# Design review: a minibinder for a YhgA-like protein

The target was a putative transposase from Faecalicoccus, a YhgA-like domain-containing protein. The sequence used may represent a single domain.

Target sequence: MNKDSKDSIIKKLFEDKEVFASFINGVIYQGKKILSSHHLKEINLSTISDSFKERIRDIVQVYQTGDEIFALYHNESQSVVDFSMVFRMMEYQAELYLKKFKENHRHREKLPPIISVVFYTGKEEWKQYRSLYECVQLSKEIEPWISDYKLYVFGCAQNEIEFDNMDLNFFVWGLKYSY

Its site combined two largely helical segments from opposite ends of that sequence. The starting design, a 74-residue minibinder, met them with two helices and a connecting loop.

Starting binder: MKKKKKLKKLLSELDRLEKDFKLKFKSFMEFLDDKDDDDEDDDEDLFKFLKGFMKGFRKQYDPIEKEIEEVLKE

The two are predicted to dock like this:
């Protein structure tokens, strides 16, 4: 019951590196062509953990030229508002950073950044529970001791981006105007 | 007058294509939501169908949109 054909279709769409690059360029880089699809490589999730891999339905891509890794991009697809997504994304990020840290033979080198985006296909606008501050009890005295984590959500229903990849563009357009 | 009539025809054709796309796309998404997910081979074929559907729509849509832009520049 945790898998359906819609989720599988969305995953297959984003497995196309042209689609993935178009999405990240549109959403993160404001339409600028920063990523080239031929520099994207899918990460092997079996090196993280079997239980963690079973909970990730989506794609992590590494942007690199030669041996140099510049960033990792994580796309997580959601069809309903998930009030726990902040916590889940913090968990994913922590596991990915720790895995990359353990693989780094020179433990003092800075790691490439990991950028995570939620691809949200639901009809209702996702307005709440998009940061750790929104999910915890805060007071004036406590707030300086708590680091915020902000979730980046792309909502198909509220999309105003024209993606340069045609499959992505018309898929998002179709969702926006079907609700 | 000739510009106005041509623009009206193009916009009407575009509206028809958009309505047809919306109806079929929505029906396909509803089919995916209702389908039992026991067969990975079906998902690959369904994905290929979706890509072909979107490509076919684009081939009809893009020339009309371009022609509208050219009419508006005259």
């Amino acid at each position: 019951m945790n898998k359906d054909s819609k989720d599988s279709i969305i995953k297959k769409l984003f497995e196309d590196k042209e689609v993935f690059a178009s999405f990240i360029n549109g959403v993160i880089y404001q339409g600028k062509k920063i990523l080239s699809s031929h520099h994207l490589k899918e990460i092997n999730l079996s090196t993280i953990s079997d239980s963690f891999k079973e909970r990730i339905r989506d794609i992590v891509q590494v942007y690199q030229t030669g041996d140099e890794i510049f960033a990792l991009y994580h796309n997580e697809s959601q069809s309903v508002v998930d009030f726990s997504m902040v916590f889940r994304m913090m968990e994913y990020q922590a596991e990915l950073y720790l895995k990359k840290f353990k693989e780094n033979h020179r433990h003092r080198e800075k790691l490439p950044p990991i950028i995570s985006v939620v691809f949200y296909t639901g009809k209702e606008e996702w307005k709440q529970y998009r940061s750790l501050y929104e999910c915890v009890q805060l007071s004036k005295e406590i707030e300086p001791w708590i680091s915020d984590y902000k979730l980046y959500v792309f909502g198909c229903a509220q999309n105003e981006i024209e993606f340069d990849n045609m499959d992505l563009n018309f898929f998002v357009w179709g969702l926006k105007y079907s609700y | 007058m000739k510009k106005k009539k041509k623009l009206k025809k193009l916009l009407s054709e575009l509206d028809r294509l958009e309505k047809d796309f919306k109806l079929k796309f929505k029906s396909f998404m509803e089919f995916l939501d209702d389908k039992d997910d026991d067969d990975e081979d079906d998902d690959e074929d369904l994905f290929k169908f979706l890509k072909g559907f979107m490509k076919g729509f684009r081939k009809q849509y893009d020339p009309i949109e371009k022609e509208i832009e050219e009419v508006l520049k005259e």

On the target, the N-terminal segment offered hydrophobic Ile9 and Leu13 among serines and the positively charged Lys3, Lys6 and Lys12. The C-terminal segment offered aromatic Phe170, Phe171, Trp173 and Tyr177, along with Gly174, Leu175 and acidic Asp167.

All structures and outcomes here were computed, so each verdict describes predicted interface quality without experimental support. Each step made substitutions in the baseline, meaning the best design up to that point.

## Step 1: M54K

With M54K, the modelled interface deteriorated sharply. Met54, in the binder's second helix, had rested against target Asp167, Phe170 and Phe171, whereas the lysine variant could not be placed reliably. Methionine is flexible and nonpolar, and putting a charge beside those aromatic rings was probably costly. The starting design remained the baseline.

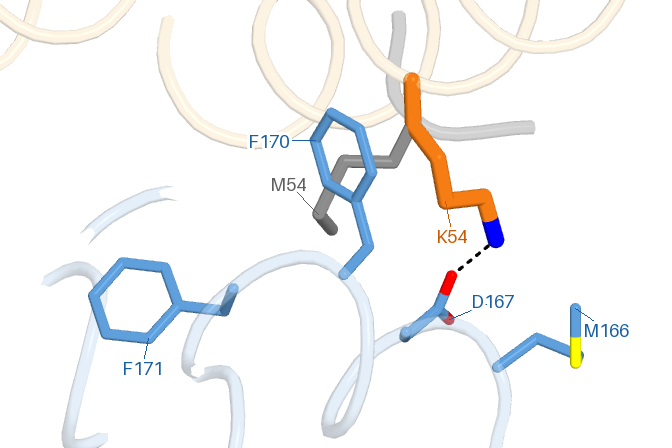
M54K is shown with the old side chain in gray, the new one in orange, and target Met166, Asp167, Phe170 and Phe171 in blue. In every panel, a dashed line is a polar contact in that particular model; some don't hold up in repeat predictions, and the text doesn't count them.

## Step 2: K5E

K5E left the modelled interface essentially unchanged. Neither lysine nor glutamate at this position, early in the binder's first helix, made lasting contact with the target. That probably explains why even a charge reversal was tolerated. The substitution was not kept.

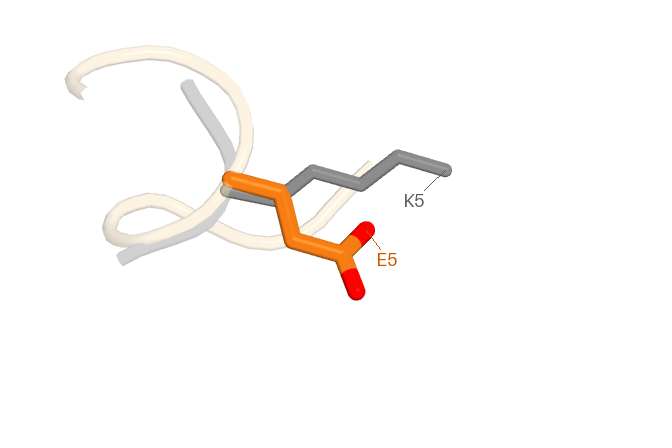
K5E is shown, with no target residue near enough to be drawn.

## Step 3: E18D/L46R/M54N

E18D/L46R/M54N caused a severe deterioration and was discarded. In the baseline, binder Glu18 lay against target Trp173, binder Leu46 grazed target Ile9, and binder Met54 covered target Asp167, Phe170 and Phe171. No dependable arrangement emerged for the variant. Exchanging two nonpolar side chains for polar ones was a plausible cause, although the individual effects could not be separated.

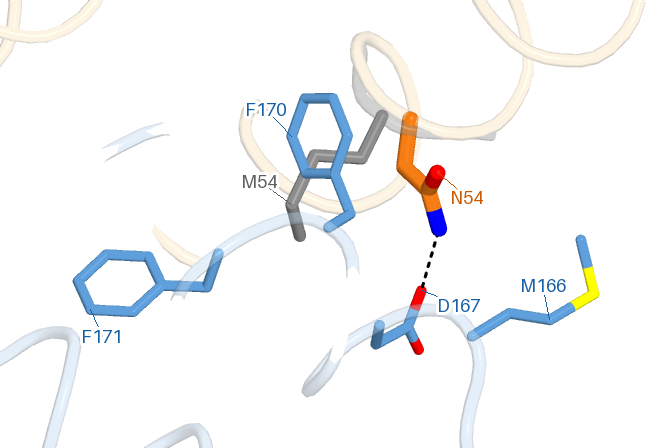
M54N is shown with target Met166, Asp167, Phe170 and Phe171.

## Step 4: D33E/D37Y/M54K

After D33E/D37Y/M54K, the modelled interface deteriorated greatly, and the baseline stood. Binder Asp33 had formed a salt bridge with target Lys6 while lying near the like-charged target Asp4, and Asp37 in the binder's loop had touched target Lys3. The variant's placement was too uncertain to read new contacts. M54K had been enough for a large loss alone, so this step said little about its companions.

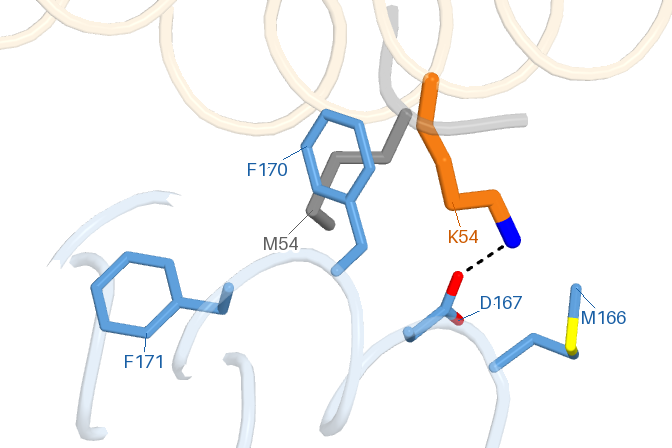
M54K appears beside target Met166, Asp167, Phe170 and Phe171.

## Step 5: K35N

K35N made no appreciable difference to the modelled interface and was not adopted. Lys35 in the binder's loop only brushed target Ser5, and asparagine did the same. The lysine's length and charge appeared to contribute little.

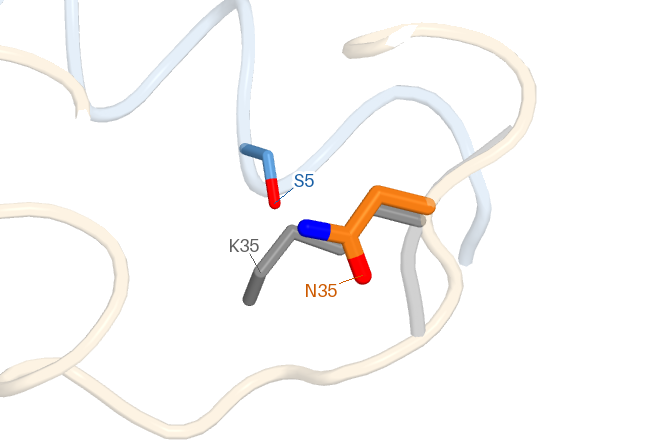
K35N is shown next to target Ser5.

## Step 6: F25V

F25V made the modelled interface deteriorate steeply. Phe25, in the binder's first helix, had spanned target Phe171, Gly174 and Leu175. Valine reached only Gly174, and binder Phe21 also lost its contact with target Trp173. Glycine leaves a hollow on a helix surface that a broad ring can fill, and valine was probably too small to cover both the hollow and its rim. Phenylalanine was retained.

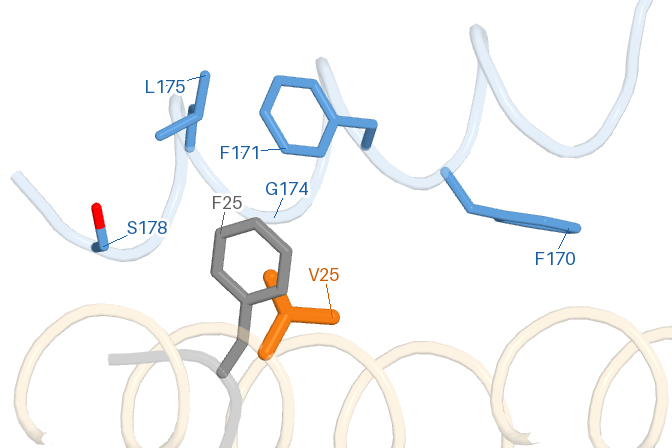
F25V is shown among target Phe170, Phe171, Gly174, Leu175 and Ser178.

## Step 7: F21Q/L46R/F47I

F21Q/L46R/F47I brought a large deterioration, leaving the baseline in place. Binder Phe21 had met target Trp173, binder Leu46 had skimmed target Ile9, and binder Phe47 had lain across target Ile9, Lys12 and Leu13. The variant had no trustworthy position on the target. Removing an aromatic ring from each helix may have undermined both halves of the interface, and arginine may have been unwelcome near the target's lysines.

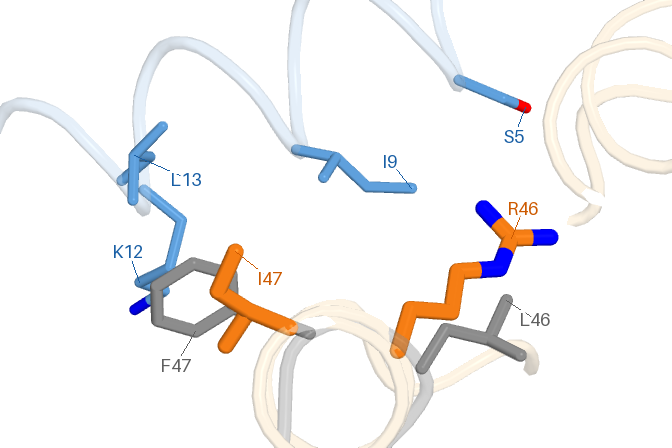
L46R and F47I are shown with target Ser5, Ile9, Lys12 and Leu13.

## Step 8: K22L

With K22L, the modelled interface improved. Lys22, in the binder's first helix, had contacted only target Tyr177. Leucine kept that contact and also reached target Trp173 and Gly174. Its branched, uncharged side chain probably fitted this aromatic surface better, extending the nonpolar face formed by binder Phe21 and Phe25. This design became the baseline.

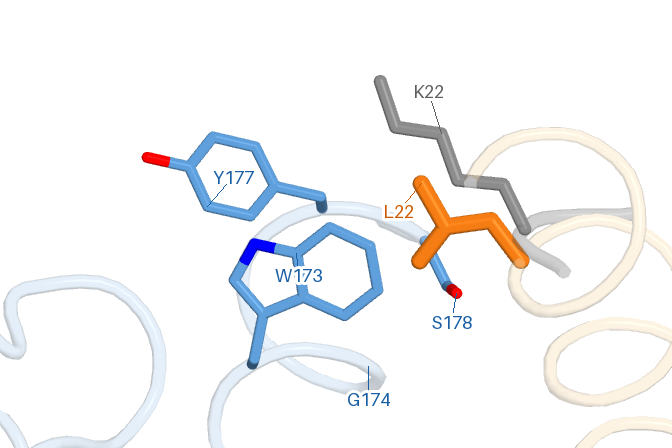
K22L is shown against target Trp173, Gly174, Tyr177 and Ser178.

## Step 9: D43V/L46Y/L50Q

Under D43V/L46Y/L50Q, the modelled interface deteriorated heavily, and the set was dropped. In the binder's second helix, Asp43 had hydrogen-bonded to target Ser5 and Ser8, whereas valine leaned on Ser8 and Ile9. Binder Tyr46 reached target Ile9, Phe170 and Phe171, where leucine had only grazed Ile9. Binder position 50 exchanged its contact with target Phe171 for Asp167 and Phe170.

The whole binder shifted, gaining contacts with target Met1 while its Glu18, Phe21 and Leu22 all left target Trp173. That separation may explain the loss, but no single substitution could be blamed.

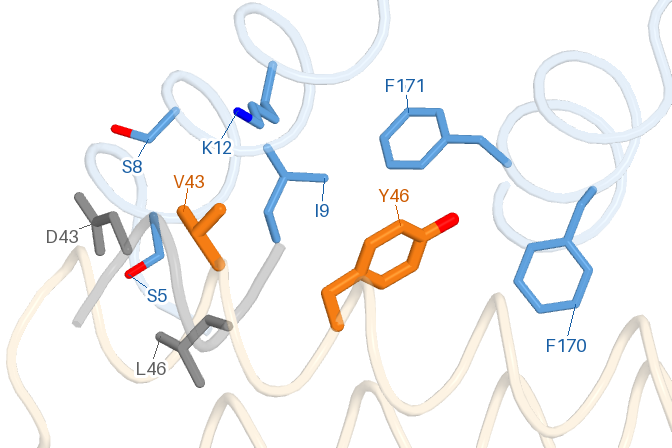
D43V and L46Y are shown with target Ser5, Ser8, Ile9, Lys12, Phe170 and Phe171.

## Step 10: K35S

Following K35S, the modelled interface held level. The glancing contact between this binder loop position and target Ser5 became a hydrogen bond between their backbones. Binder Leu32 also reached target Ser5, and binder Asp37 reached target Asp4. These additions brought no evident benefit, so Lys35 stayed in the binder.

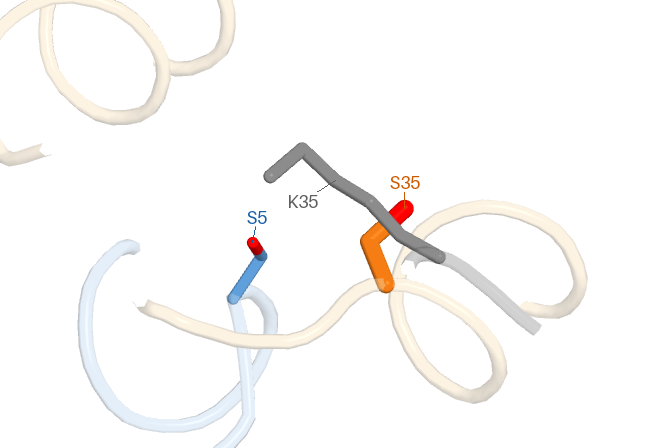
K35S appears alongside target Ser5.

## Step 11: E44D

E44D had no clear effect on the modelled interface and was not carried forward. Both acids at this second-helix position formed a salt bridge with target Lys12, and binder Asp37 gained a contact with target Asp4. The flexible lysine could presumably accommodate a shorter partner.

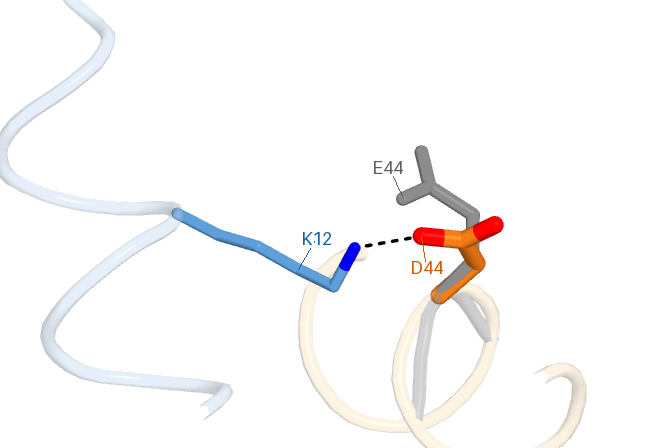
E44D is shown with target Lys12.

## Step 12: E18R/L32F/L46M

E18R/L32F/L46M led to a pronounced deterioration and was rejected. Binder Arg18 still lay against target Trp173, and binder Met46 skimmed target Ile9 as leucine had. Binder Phe32 kept the old contacts with target Lys6 and Ile9 and added Ser5. Such small contact changes did not explain so large a loss.

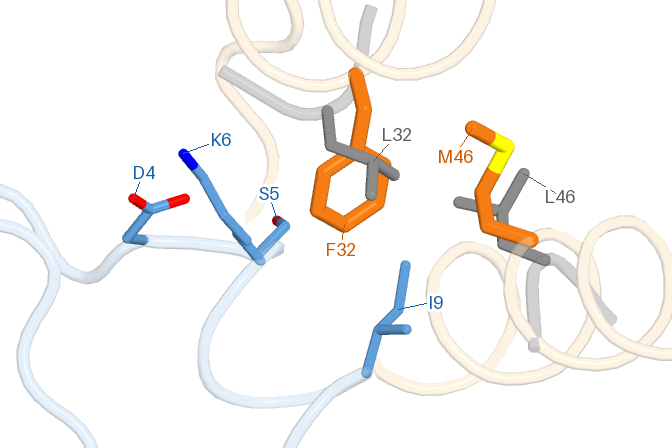
L32F and L46M are shown near target Asp4, Ser5, Lys6 and Ile9.

## Step 13: E18K

With E18K, the modelled interface stayed much the same, as did the baseline's standing. Lysine rested against target Trp173 just as glutamate had, suggesting that the contact relied on the side chain's hydrocarbon stem. A positive charge at binder position 18 was therefore unlikely to explain step 12 by itself, although arginine was never tried alone.

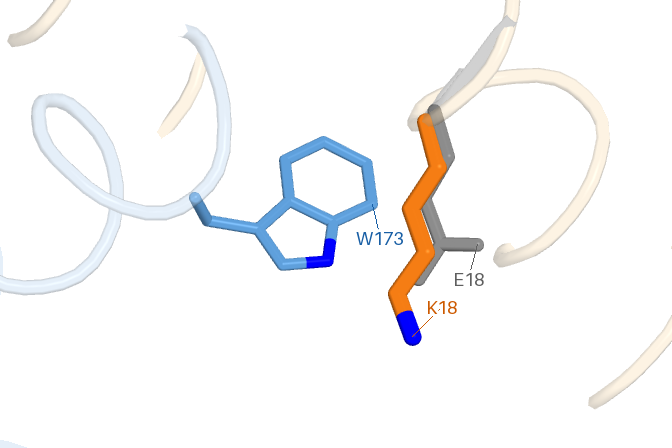
E18K is shown beside target Trp173.

## Step 14: D43V

D43V alone left the modelled interface about where it was and was not adopted. Aspartate's hydrogen bonds to target Ser5 and Ser8 gave way to valine contacts with Ser8 and Lys12. Backbone hydrogen bonds appeared between binder Leu32 and target Lys6, and between binder Lys35 and target Ser5, while binder Tyr61 lost touch with target Phe170. The gains and losses may have roughly cancelled.

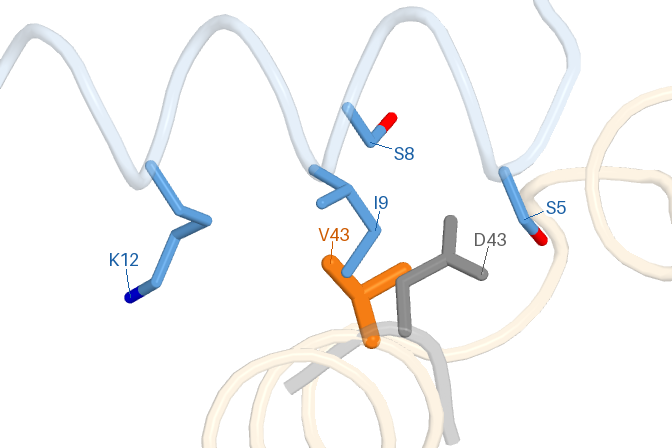
D43V is shown with target Ser5, Ser8, Ile9 and Lys12.

## Step 15: F21N

F21N caused the modelled interface to deteriorate, so phenylalanine stayed. In the baseline, binder Phe21 touched target Phe170 and Trp173, but asparagine made no persistent contact. Binder Phe25 and Phe53 picked up target Phe170 as binder Arg58 and Tyr61 lost it, and binder Met54 parted from target Phe171. The neighboring rings apparently could not make up for the missing one.

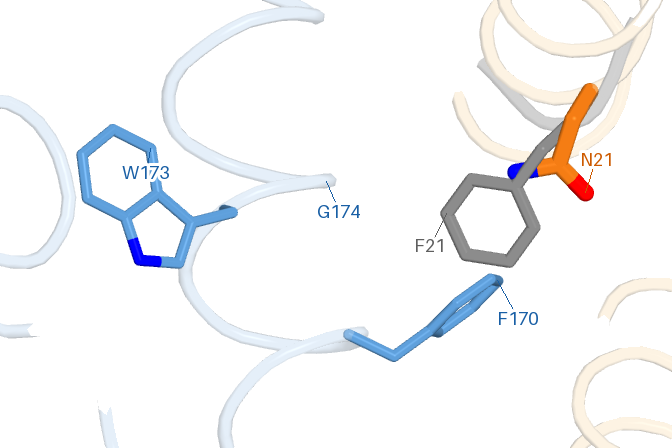
F21N is shown near target Phe170, Trp173 and Gly174.

## Step 16: D38P/D43V/L46Y

D38P/D43V/L46Y improved the modelled interface, and all three substitutions joined K22L in the baseline. In the binder's loop, Asp38 had lacked a stable partner, whereas proline settled against target Lys3 and Ser5. Binder Val43 touched target Ser8 without aspartate's hydrogen bonds, and binder Tyr46 turned a marginal contact with target Ile9 into fuller contact with Ser5 and Ile9.

The backbones of binder Lys35 and Asp37 gained hydrogen bonds to target Ser5 and Lys3, respectively. Binder Leu22, Leu32 and Phe47 lost their respective contacts with target Gly174, Lys6 and Ile9.

Proline may have steadied the loop while tyrosine filled space that leucine could not, but the credit belonged to the combination. Because D43V/L46Y also appeared in step 9, L50Q became the likelier cause of that loss, though the absence of D38P could also have mattered.

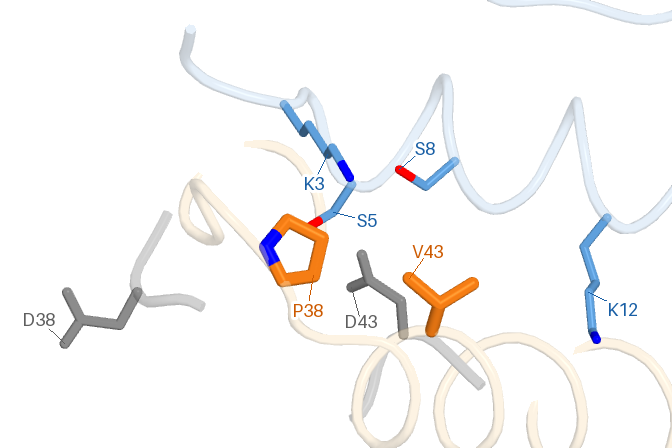
D38P and D43V are shown with target Lys3, Ser5, Ser8 and Lys12.

## Step 17: M54K

When M54K was applied to the updated baseline, the modelled interface deteriorated sharply, and methionine was kept. Lysine formed a salt bridge with target Asp167 and touched Met166 and Phe170, but lost methionine's contact with Phe171. The binder moved, taking its Glu18, Phe21 and Leu22 away from target Trp173. The new charge pair apparently could not replace methionine's nonpolar fit, consistent with step 1.

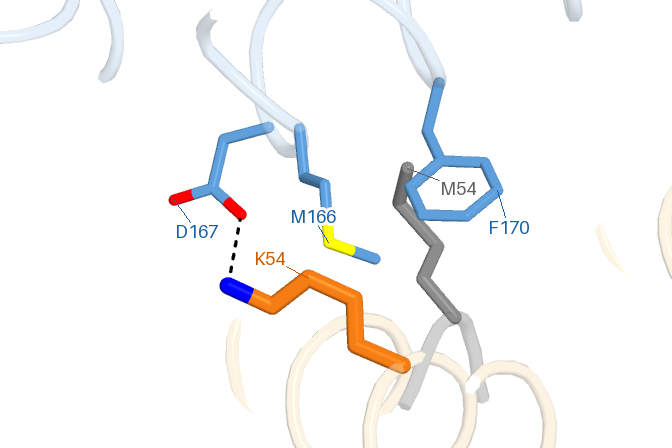
M54K is shown with target Met166, Asp167 and Phe170, with the old binder superimposed on the new pose.

## Step 18: F21P/K26H/F28L

F21P/K26H/F28L produced a severe deterioration and was set aside. These first-helix positions had all reached the target: Phe21 at target Phe170 and Trp173, Lys26 at target Ser178, and Phe28 at target Ile9. The variant could not be positioned with any certainty. Proline was a reasonable suspect, since it disrupts helices and removed the ring examined in step 15, but its effect was not isolated.

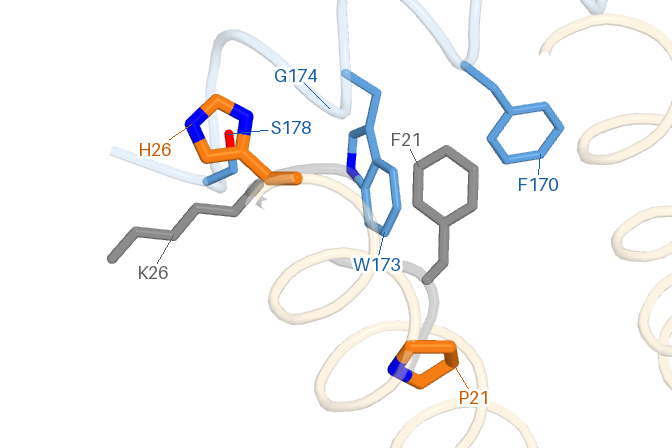
F21P and K26H are shown with target Phe170, Trp173, Gly174 and Ser178, with the variant superimposed on the earlier design's pose.

## The final design and what the target favors

The best design overall came from step 16 and carried K22L/D38P/D43V/L46Y. Its modelled interface improved on the start and was predicted with confidence.

Final binder: MKKKKKLKKLLSELDRLEKDFLLKFKSFMEFLDDKDDPDEDDVEDYFKFLKGFMKGFRKQYDPIEKEIEEVLKE

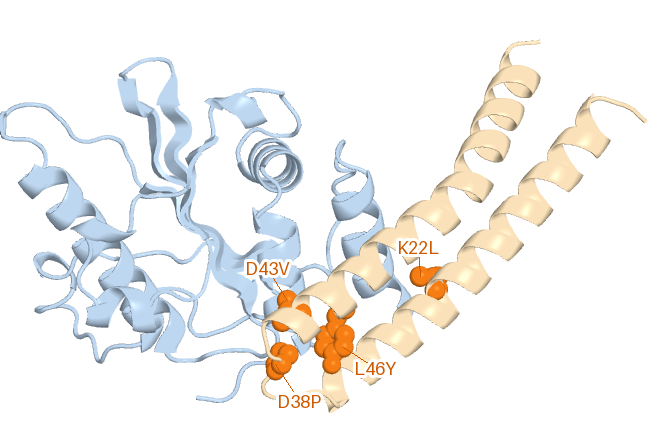
The final complex is shown with the target in pale blue, the binder in pale orange, and the side chains changed from the start as orange spheres.

The predictions favored a continuous nonpolar face against the target's C-terminal segment. On the binder, this meant aromatic rings at positions 21 and 25, leucine over lysine at 22, and methionine at 54, each supported by a single substitution. Binder Leu50 probably belonged to the same face, although it was changed only in combination.

Against the target's N-terminal segment, the predictions favored binder Pro38, Val43 and Tyr46 as a group. Binder Leu32 and Phe47 also covered this region and seemed worth preserving, on less direct evidence. Either acid served at binder position 44 opposite target Lys12, and binder positions 5, 18 and 35 tolerated the single substitutions tried.

The changes to avoid, by these predictions, were shrinking binder Phe25, replacing Phe21 with a small polar residue, and putting lysine at position 54, even where it could pair with target Asp167. Variants that drew the binder's first helix away from target Trp173 fared poorly despite new contacts elsewhere.